A nanobody against an ArpU family transcriptional regulator

The starting design is a 123-residue nanobody that sits across a mostly helical face of an ArpU family transcriptional regulator from Paenibacillus and reaches an adjoining acidic loop. All structures and binding outcomes described here are computed, and none has been measured.

Target sequence: MGKGKRAVQISMSIYRIDEDATKRAVEKYLIEAREYQVTEYIPMEQKITAAYEPQFRDKYAVSSPVANIAIKNVDESERRSRHVDRAERAVNRLGTLQQQLVRMRYLDDDNVSDTEVALQLGYSDRHYRRIKSLAIYRLANTLGLVVLVDEEAS

Starting nanobody sequence: QVQLVESGGGLAQAGGSLRLSCAASGRTSSLRSMAWFRQPPGKEREFVAAGYWNSDVAYYADSVKGRFTISRDNAKNTVYLQMNSLKPEDTAVYYCAASSRFGGPRSDRYYYWGQGTQVTVSS

Predicted starting complex, target first:
């Protein structure tokens, strides 16, 4: 006895994790956090020497270009600070071994290879890859960076 | 502005222990990392230990692993270095360092430095 349904097979969209894209998103986020710490944001400069006031277009509507640049500079600085804070909070929720791996590999220095970190931590290649994979997965979930494969599009 | 003041240095016998303290004051809420470095007589400054204000993760130079422990007390804004099983080669001026950046063992990551405390280990 049918359930009064169409004979159309229900398409169960099982979203699989795109592991490579997820890893790249997490690595990008961590590298950005490091770069925001190492590379200071260079504020946009206002070139006032070229602008003795040429005219009054609307003295009540728009603040000066200097004020607009100052607002933009504060907003970007705050955005970078939040990015770094989010990265550190996510890393702090990792287990001790995962934290050591992630901090050494991505945050503390910009030229450290996986091989160098594994050697310094005393891990075999297999153990290192497993710890790293678990750390990346947990960071992806914590930071909202999981990338899914859209199987309906394929 | 952050100011760091080391204390607890002094003279010890080989095999003895000392605990160094580093009190931070000023705008400490932005600090993320801290470290200890040392400069032995006639030698370059070298890394000893690094840690973080918001994590118990720590790194140690191979020469001090298992003998030294970095720790902190966030309520007192203070970093410690517990030095056990001291050796004459541990004789140095010890410096506390801190930064608002992620730290690690490189000295160029640290913007705030104490003036140092002398540790002398006699044989």
């Amino acid at each position: 006895m049918g359930k009064g349904k169409r004979a159309v097979q229900i398409s169960m969209s099982i979203y699989r994790i795109d592991e490579d894209a997820t890893k790249r998103a997490v690595e990008k986020y961590l590298i950005e956090a490091r770069e925001y710490q190492v590379t200071e944001y260079i504020p946009m400069e206002q070139k006032i020497t070229a602008a003795y006031e040429p005219q009054f277009r609307d003295k009540y509507a728009v603040s000066s270009p200097v004020a607009n640049i100052a607002i933009k500079n504060v907003d970007e600085s705050e955005r970078r600070s939040r990015h770094v804070d989010r990265a550190e909070r996510a890393v702090n929720r990792l287990g001790t071994l995962q934290q050591q791996l992630v901090r050494m590999r991505y945050l503390d220095d910009d030229n450290v290879s996986d091989t160098e970190v594994a050697l310094q931590l005393g891990y075999s290649d297999r153990h290192y890859r497993r710890i790293k994979s678990l750390a990346i997965y947990r960071l992806a979930n914590t930071l909202g960076l999981v990338v899914l494969v859209d199987e309906e599009a394929s | 502005q952050v100011q760091l003041v080391e204390s607890g240095g002094g003279l010890a016998q080989a095999g003895g222990s000392l605990r160094l303290s580093c009190a931070a004051s000023g705008r400490t809420s932005s600090l993320r990392s801290m470290a200890w470095f040392r400069q032995p007589p006639g030698k370059e400054r070298e890394f000893v230990a690094a840690g973080y204000w918001n994590s118990d993760v720590a790194y140690y130079a191979d020469s001090v692993k298992g003998r030294f422990t970095i720790s902190r007390d966030n309520a007192k804004n203070t970093v410690y270095l517990q030095m056990n099983s001291l050796k004459p080669e541990d004789t140095a001026v010890y410096y506390c360092a801190a930064s608002s950046r992620f730290g690690g063992p490189r000295s160029d990551r640290y913007y705030y430095w104490g003036q140092g405390t002398q540790v002398t280990v006699s044989s």

Residues are numbered sequentially along each chain, not by an antibody scheme. All three binding loops (CDRs) take part. In CDR1, Arg32 forms salt bridges with target Asp85 and Glu88. In CDR2, Tyr52 rests on target Arg103 and hydrogen-bonds to Asp108, while binder Asn54, Ser55, Val57 and Tyr59 follow the target from Asn92 to Met104. In CDR3, Arg101 meets target Gln37 and Val38, and binder Phe102 lies among target Ala33, Gln37, Val84, Glu88 and Leu107. Binder Arg106 and Arg109 pair with Asp109 in the target's acidic loop.

1. Carrying R32Y, Y52T and R109E, the binder is predicted to fall far short of the running best, here the starting design. No reliable placement emerges, so its contacts are unknown. The mutations remove the charge that pairs with target Asp85 and Glu88, take away the ring against Arg103, and put an acid where target Asp109 had a positive partner. Any of these could contribute, and none is kept.

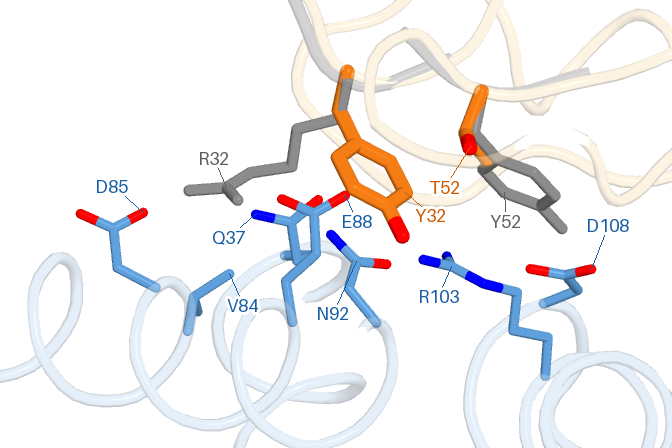
R32Y and Y52T are laid onto the earlier pose, with old side chains gray, new ones orange and target residues, including Asp85, Glu88, Arg103 and Asp108, blue. The close-ups each come from a single predicted structure, whose polar contacts are dashed; the description keeps to bonds found in a majority of the models.

2. After R101G, the modelled interface is plausibly less stable. Glycine preserves the backbone hydrogen bond to target Gln37, but gives up the arginine's packing against Gln37 and Val38 and its hydrogen bonds to their backbone. Lost side-chain contact or a looser loop may account for the decline. The binder keeps Arg101.

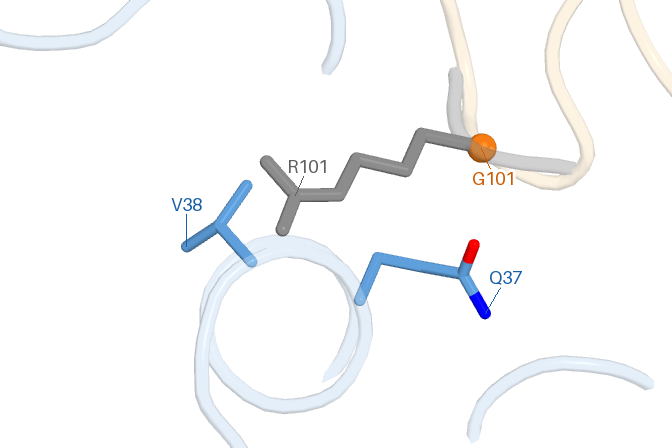
R101G is shown with target Gln37 and Val38.

3. Bearing N54S, the binder is expected to bind the target more strongly. Asparagine offers only a backbone hydrogen bond to target Asn92, whereas the serine hydroxyl bonds to both Glu88 and Asn92. Elsewhere, binder Val57 gains contact with target Thr96, and the backbones of binder Ala58 and Gly103 bond to target Gln100 and Asp108, respectively. The benefit may therefore lie in how the loops settle as much as in the hydroxyl itself. N54S joins the running best.

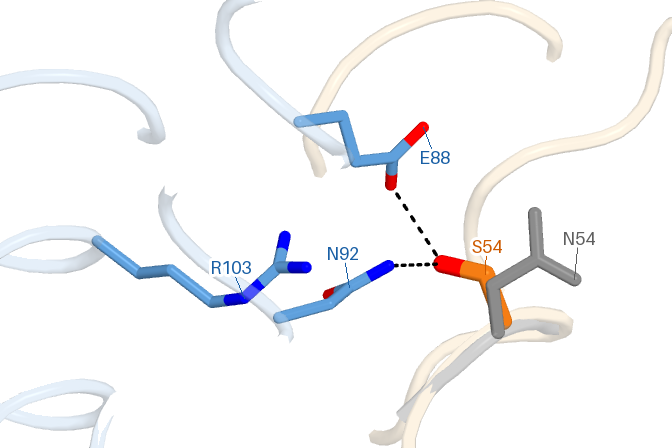
N54S is shown with target Glu88, Asn92 and Arg103.

4. The Y59E variant is predicted to bind worse. Tyrosine lies against target Gln100 and Met104 and hydrogen-bonds to the Gln100 backbone. Glutamate instead brings a negative charge near target Asp108, and the recently gained contacts of binder Val57 and Ala58 disappear. Repulsion that unsettles this stretch of CDR2 is a reasonable inference, and the mutation is dropped.

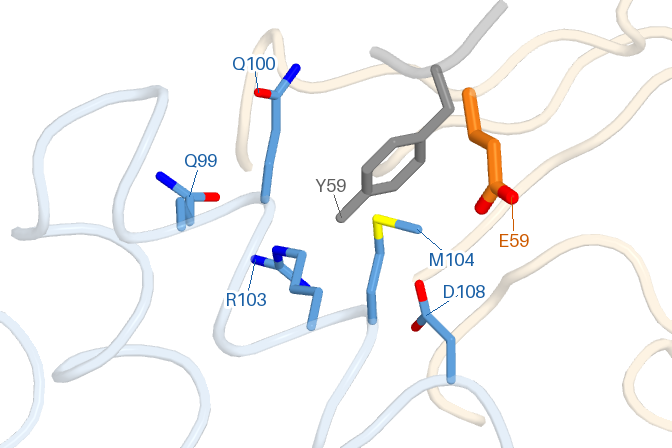
Y59E appears beside target Gln100, Met104 and Asp108.

5. With F102W, G103A and Y111D together, computed binding is stronger than for the running best. Tryptophan retains the phenylalanine's contacts and adds a hydrogen bond to target Glu88, as suits an indole in a partly nonpolar, partly acidic site. Binder Ala103 loses the glycine's backbone bond to target Asp108, and binder position 111 makes no lasting contact before or after. The tryptophan offers the most visible explanation, but this step does not isolate it. All three mutations are carried forward.

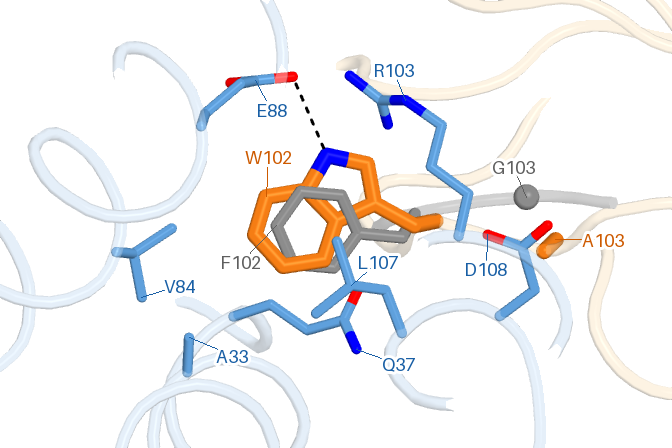
F102W and G103A are shown among target Ala33, Gln37, Val84, Glu88, Leu107 and Asp108.

6. The net prediction for S54L, Y59N and R106K is essentially unchanged binding. Leucine loses the hydrogen bond to target Glu88 but still rests against it, asparagine only grazes the tyrosine's former partners, and lysine maintains the salt bridge to target Asp109. Unless the mutations offset one another, the ring at binder position 59 is dispensable, which points to charge as the trouble in step 4. The running best stands.

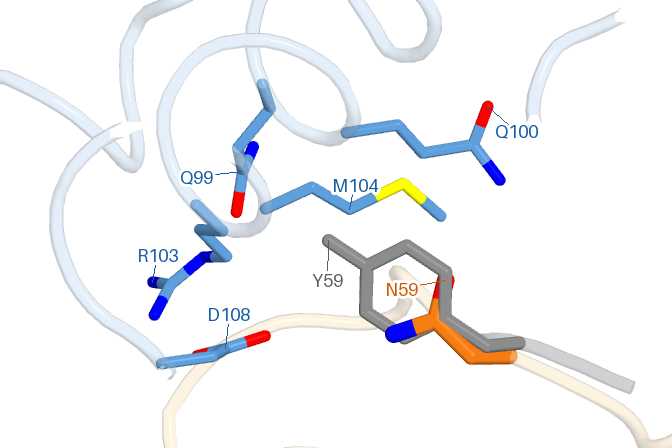
Y59N is shown with target Gln100, Met104 and Asp108.

7. The binder carrying S100L roughly matches the running best in predicted binding. Serine and leucine alike only brush target Gln37, so the added nonpolar surface seems to find little to cover. The mutation is not adopted at this step.

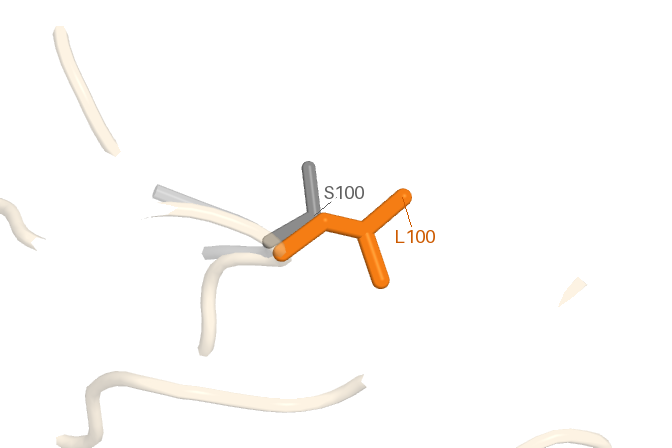
S100L is shown with no target residue near enough to be drawn.

8. After R32Q, S54A and S55Y, the interface is predicted to be far less stable, and the binder cannot be placed with confidence. Glutamine lacks the charge for the salt bridge to target Glu88, alanine lacks the hydroxyl that bonds to the same residue, and tyrosine may be too bulky where serine meets target Gln99. Their effects cannot be separated, and all are discarded.

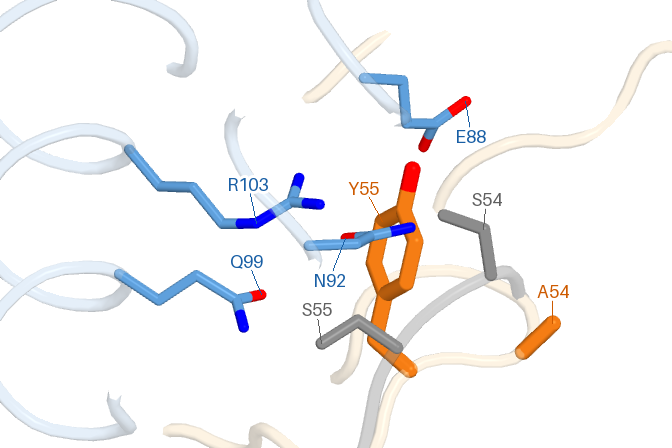
S55Y and S54A are laid onto the earlier pose near target Glu88, Asn92 and Gln99.

9. With the A103Y substitution, the binder is expected to bind less strongly. Neither side chain makes much contact with target Asp108, but binder Arg106 loses its salt bridge to target Asp109. The large ring may shift CDR3 while gaining nothing itself. Alanine stays.

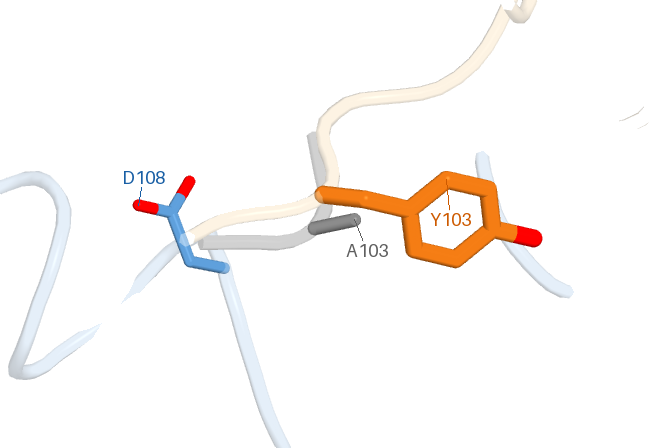
A103Y appears beside target Asp108.

10. The variant combining R32I, S100F and R106P is modelled as binding worse. Isoleucine forfeits the salt bridge to target Glu88, proline forfeits that to Asp109, and phenylalanine finds no steady partner. Binder Trp102 gains contact with target Arg34, but binder Arg109 now approaches that same positive residue, and binder Tyr52 no longer packs against target Asp108. Poorer charge pairing is a likely cause, and the set is rejected.

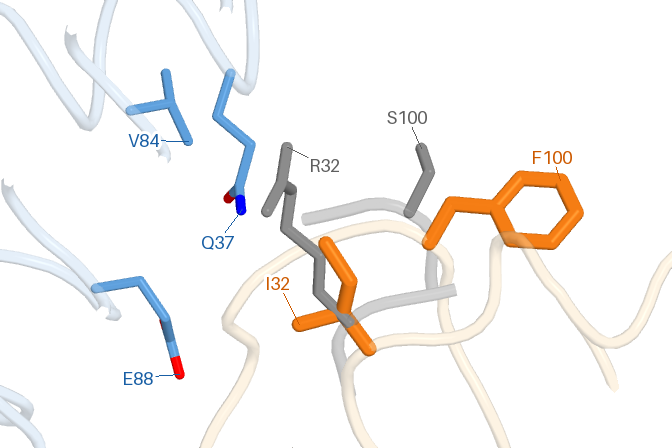
R32I and S100F are shown with target Gln37, Val84 and Glu88.

11. For Y52H, S54Y and W102Y together, computed binding is far weaker than for the running best, and no dependable arrangement is found. Histidine may not reach target Asp108 as tyrosine does, while the other mutations replace residues that hydrogen-bond to target Glu88. Keeping rings at binder positions 52 and 102 is evidently not enough in this combination. Nothing is carried forward.

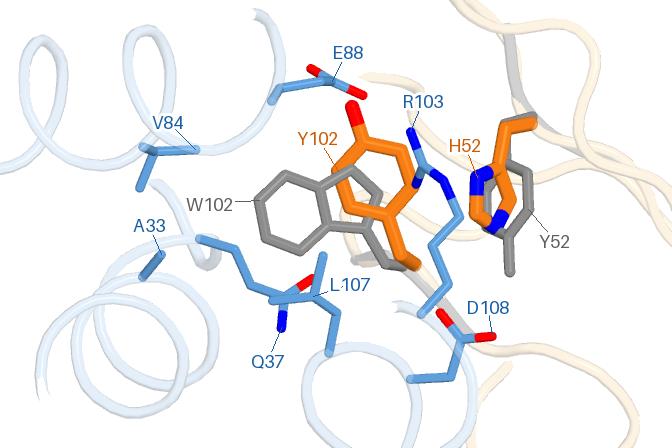
W102Y and Y52H are laid onto the earlier pose among target Gln37, Glu88, Arg103, Leu107 and Asp108.

12. For R32G, R101S and W102L, the prediction is much poorer binding, with the binder's position left uncertain. Each mutation shrinks a contacting side chain. Together they remove the groups that bond to target Glu88 and reduce the surface available to Gln37 and Val38, which probably strips too much from one region. The running best is unchanged.

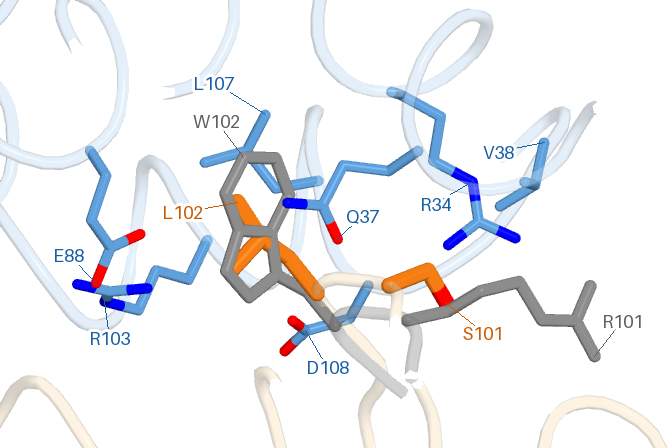
W102L and R101S are shown with target Arg34, Gln37, Val38, Glu88 and Leu107.

13. Carrying S100L, P105K and R106K, the binder is predicted to outperform the running best. Proline scarcely reaches target Gln120, whereas the long, flexible Lys105 that replaces it forms a hydrogen bond there. Binder Lys106 preserves the packing and salt bridge with target Asp109, and binder Leu100 remains marginal, as in step 7. The new bond is a plausible contributor, although P105K is not tested alone. All three mutations enter the running best.

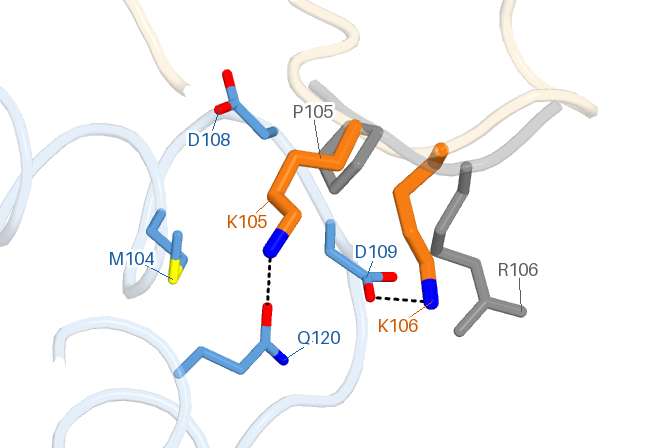
R106K and P105K are shown with target Met104, Asp108, Asp109 and Gln120.

14. The modelled interface after W102D, A103G and R109K is plausibly less stable. Aspartate makes polar contacts with target Arg34, Gln37 and Arg103, but abandons the tryptophan's broad packing and lies near the acidic Glu88 and Asp108. Lysine pairs with target Asp109 while nearing the like-charged Arg34, and glycine hardly engages. Binder Ser54 also loses a hydrogen bond to target Asn92. The new polar contacts apparently fail to repay the lost packing and added repulsion, and the mutations are dropped.

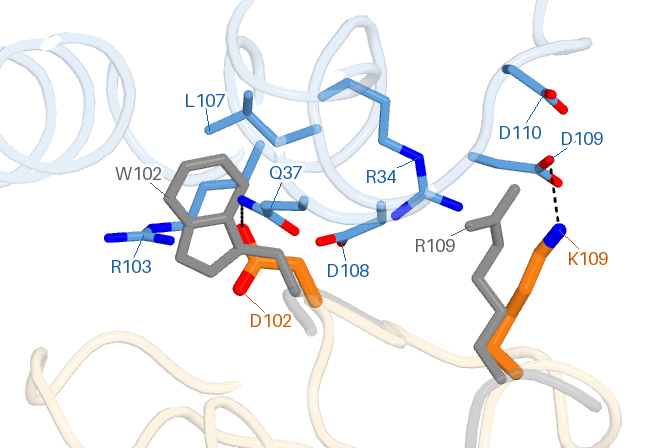
W102D and R109K appear among target Arg34, Gln37, Arg103, Asp108 and Asp109.

15. Bearing S29F, K106R and R109K, the binder is expected to bind with about the same strength. Its position 29 has no stable contact either way, and arginine at 106 pairs with target Asp109 just as lysine does. Binder Lys109 loses the arginine's bond to the backbone of target Asp108, with no evident net cost. The running best is retained.

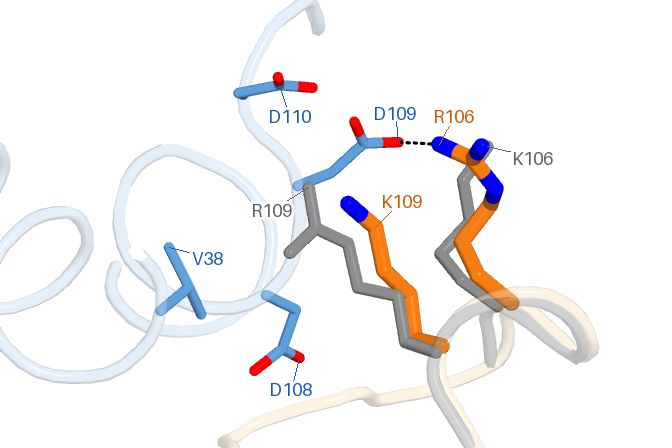
R109K and K106R are shown with target Asp108, Asp109 and Asp110.

16. The R101N variant is predicted to bind about as well. Its side chain rests on target Gln37 instead of Val38. Binder Arg109 trades its bond to the target Asp108 backbone for a salt bridge with Asp109, close to target Arg34, and binder Ser54 loses its packing against target Glu88. Read with step 2, this suggests that position 101 benefits from a side chain but need not be charged. Arginine remains.

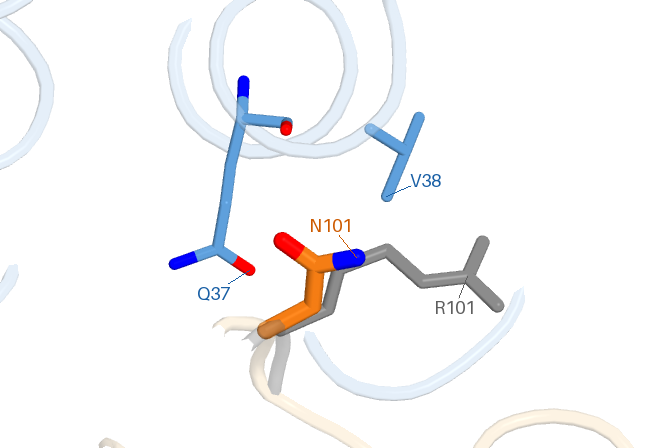
R101N is shown with target Gln37 and Val38.

17. With S54D, V57D and R101K, computed binding falls far below that of the running best, and no trustworthy pose results. Binder Asp54 would face target Glu88, while binder Asp57 would put a charge where valine fits against target Thr96, Gln99 and Gln100. Repulsion and the cost of burying an acid seem likelier causes than the conservative lysine, though none is isolated. The set is discarded.

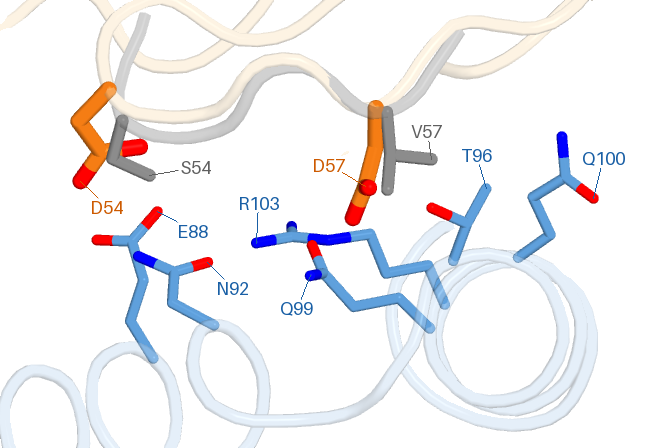
S54D and V57D are laid onto the earlier pose near target Glu88, Asn92, Thr96, Gln99 and Gln100.

18. On balance, S54Y, K105E and K106N leave predicted binding about the same. Tyrosine loses the serine's side-chain hydrogen bonds but keeps the packing against target Glu88 and the backbone bond to Asn92. Glutamate still bonds to target Gln120, and asparagine replaces the salt bridge to target Asp109 with a hydrogen bond. Binder Arg109 gains a bond to the target Leu107 backbone while nearing Arg34. Polar contact without positive charge may thus suffice at binder positions 105 and 106. These mutations are not adopted.

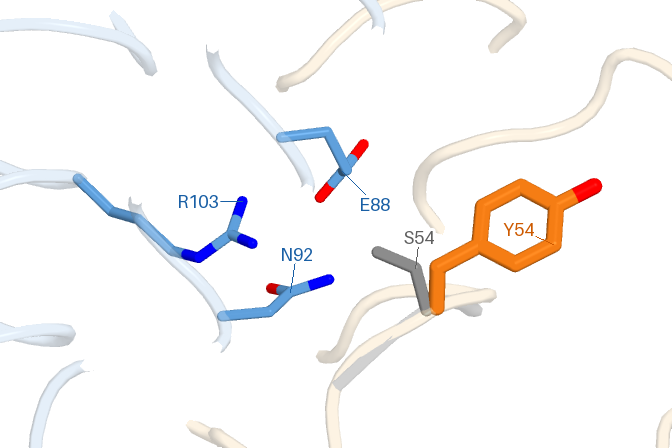
S54Y is shown with target Glu88, Asn92 and Arg103.

The best design overall is the one from step 13, which carries N54S, S100L, F102W, G103A, P105K, R106K and Y111D. It is predicted to bind far better than the starting design, and its interface is modelled with confidence.

Final nanobody sequence: QVQLVESGGGLAQAGGSLRLSCAASGRTSSLRSMAWFRQPPGKEREFVAAGYWSSDVAYYADSVKGRFTISRDNAKNTVYLQMNSLKPEDTAVYYCAASLRWAGKKSDRYDYWGQGTQVTVSS

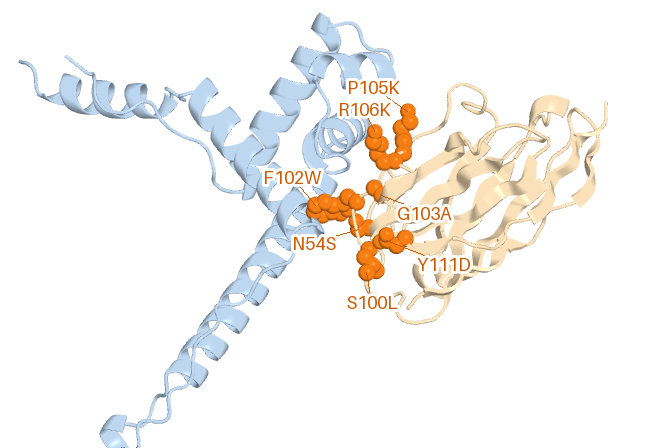
The final complex is shown whole, with the target pale blue, the binder pale orange and the side chains that differ from the start as orange spheres.

The predictions favor a binder that combines broad aromatic packing with partners for the target's acids. Tryptophan at binder position 102 covers target Ala33, Gln37, Val84 and Leu107 and bonds to Glu88, which also pairs with binder Arg32. Binder Tyr52 spans target Arg103 and Asp108. Every variant that replaces Trp102, Arg32 or Tyr52 fares worse, although always alongside other mutations.

Around this core, the predictions favor serine over asparagine at binder position 54, with leucine and tyrosine tolerated in some combinations. Binder Ser55 and Val57 are best left in place on the limited evidence available. Position 101 accepts arginine or asparagine, position 105 suits a polar side chain long enough to reach target Gln120, and position 106 suits one that can bond to target Asp109. The changes to avoid in the binder are glycine at 101, a bulky ring at 103 and glutamate at 59, and, less certainly, proline at 106 and acids at 54, 57, 102 or 109, most of which would face the target's own negative charges.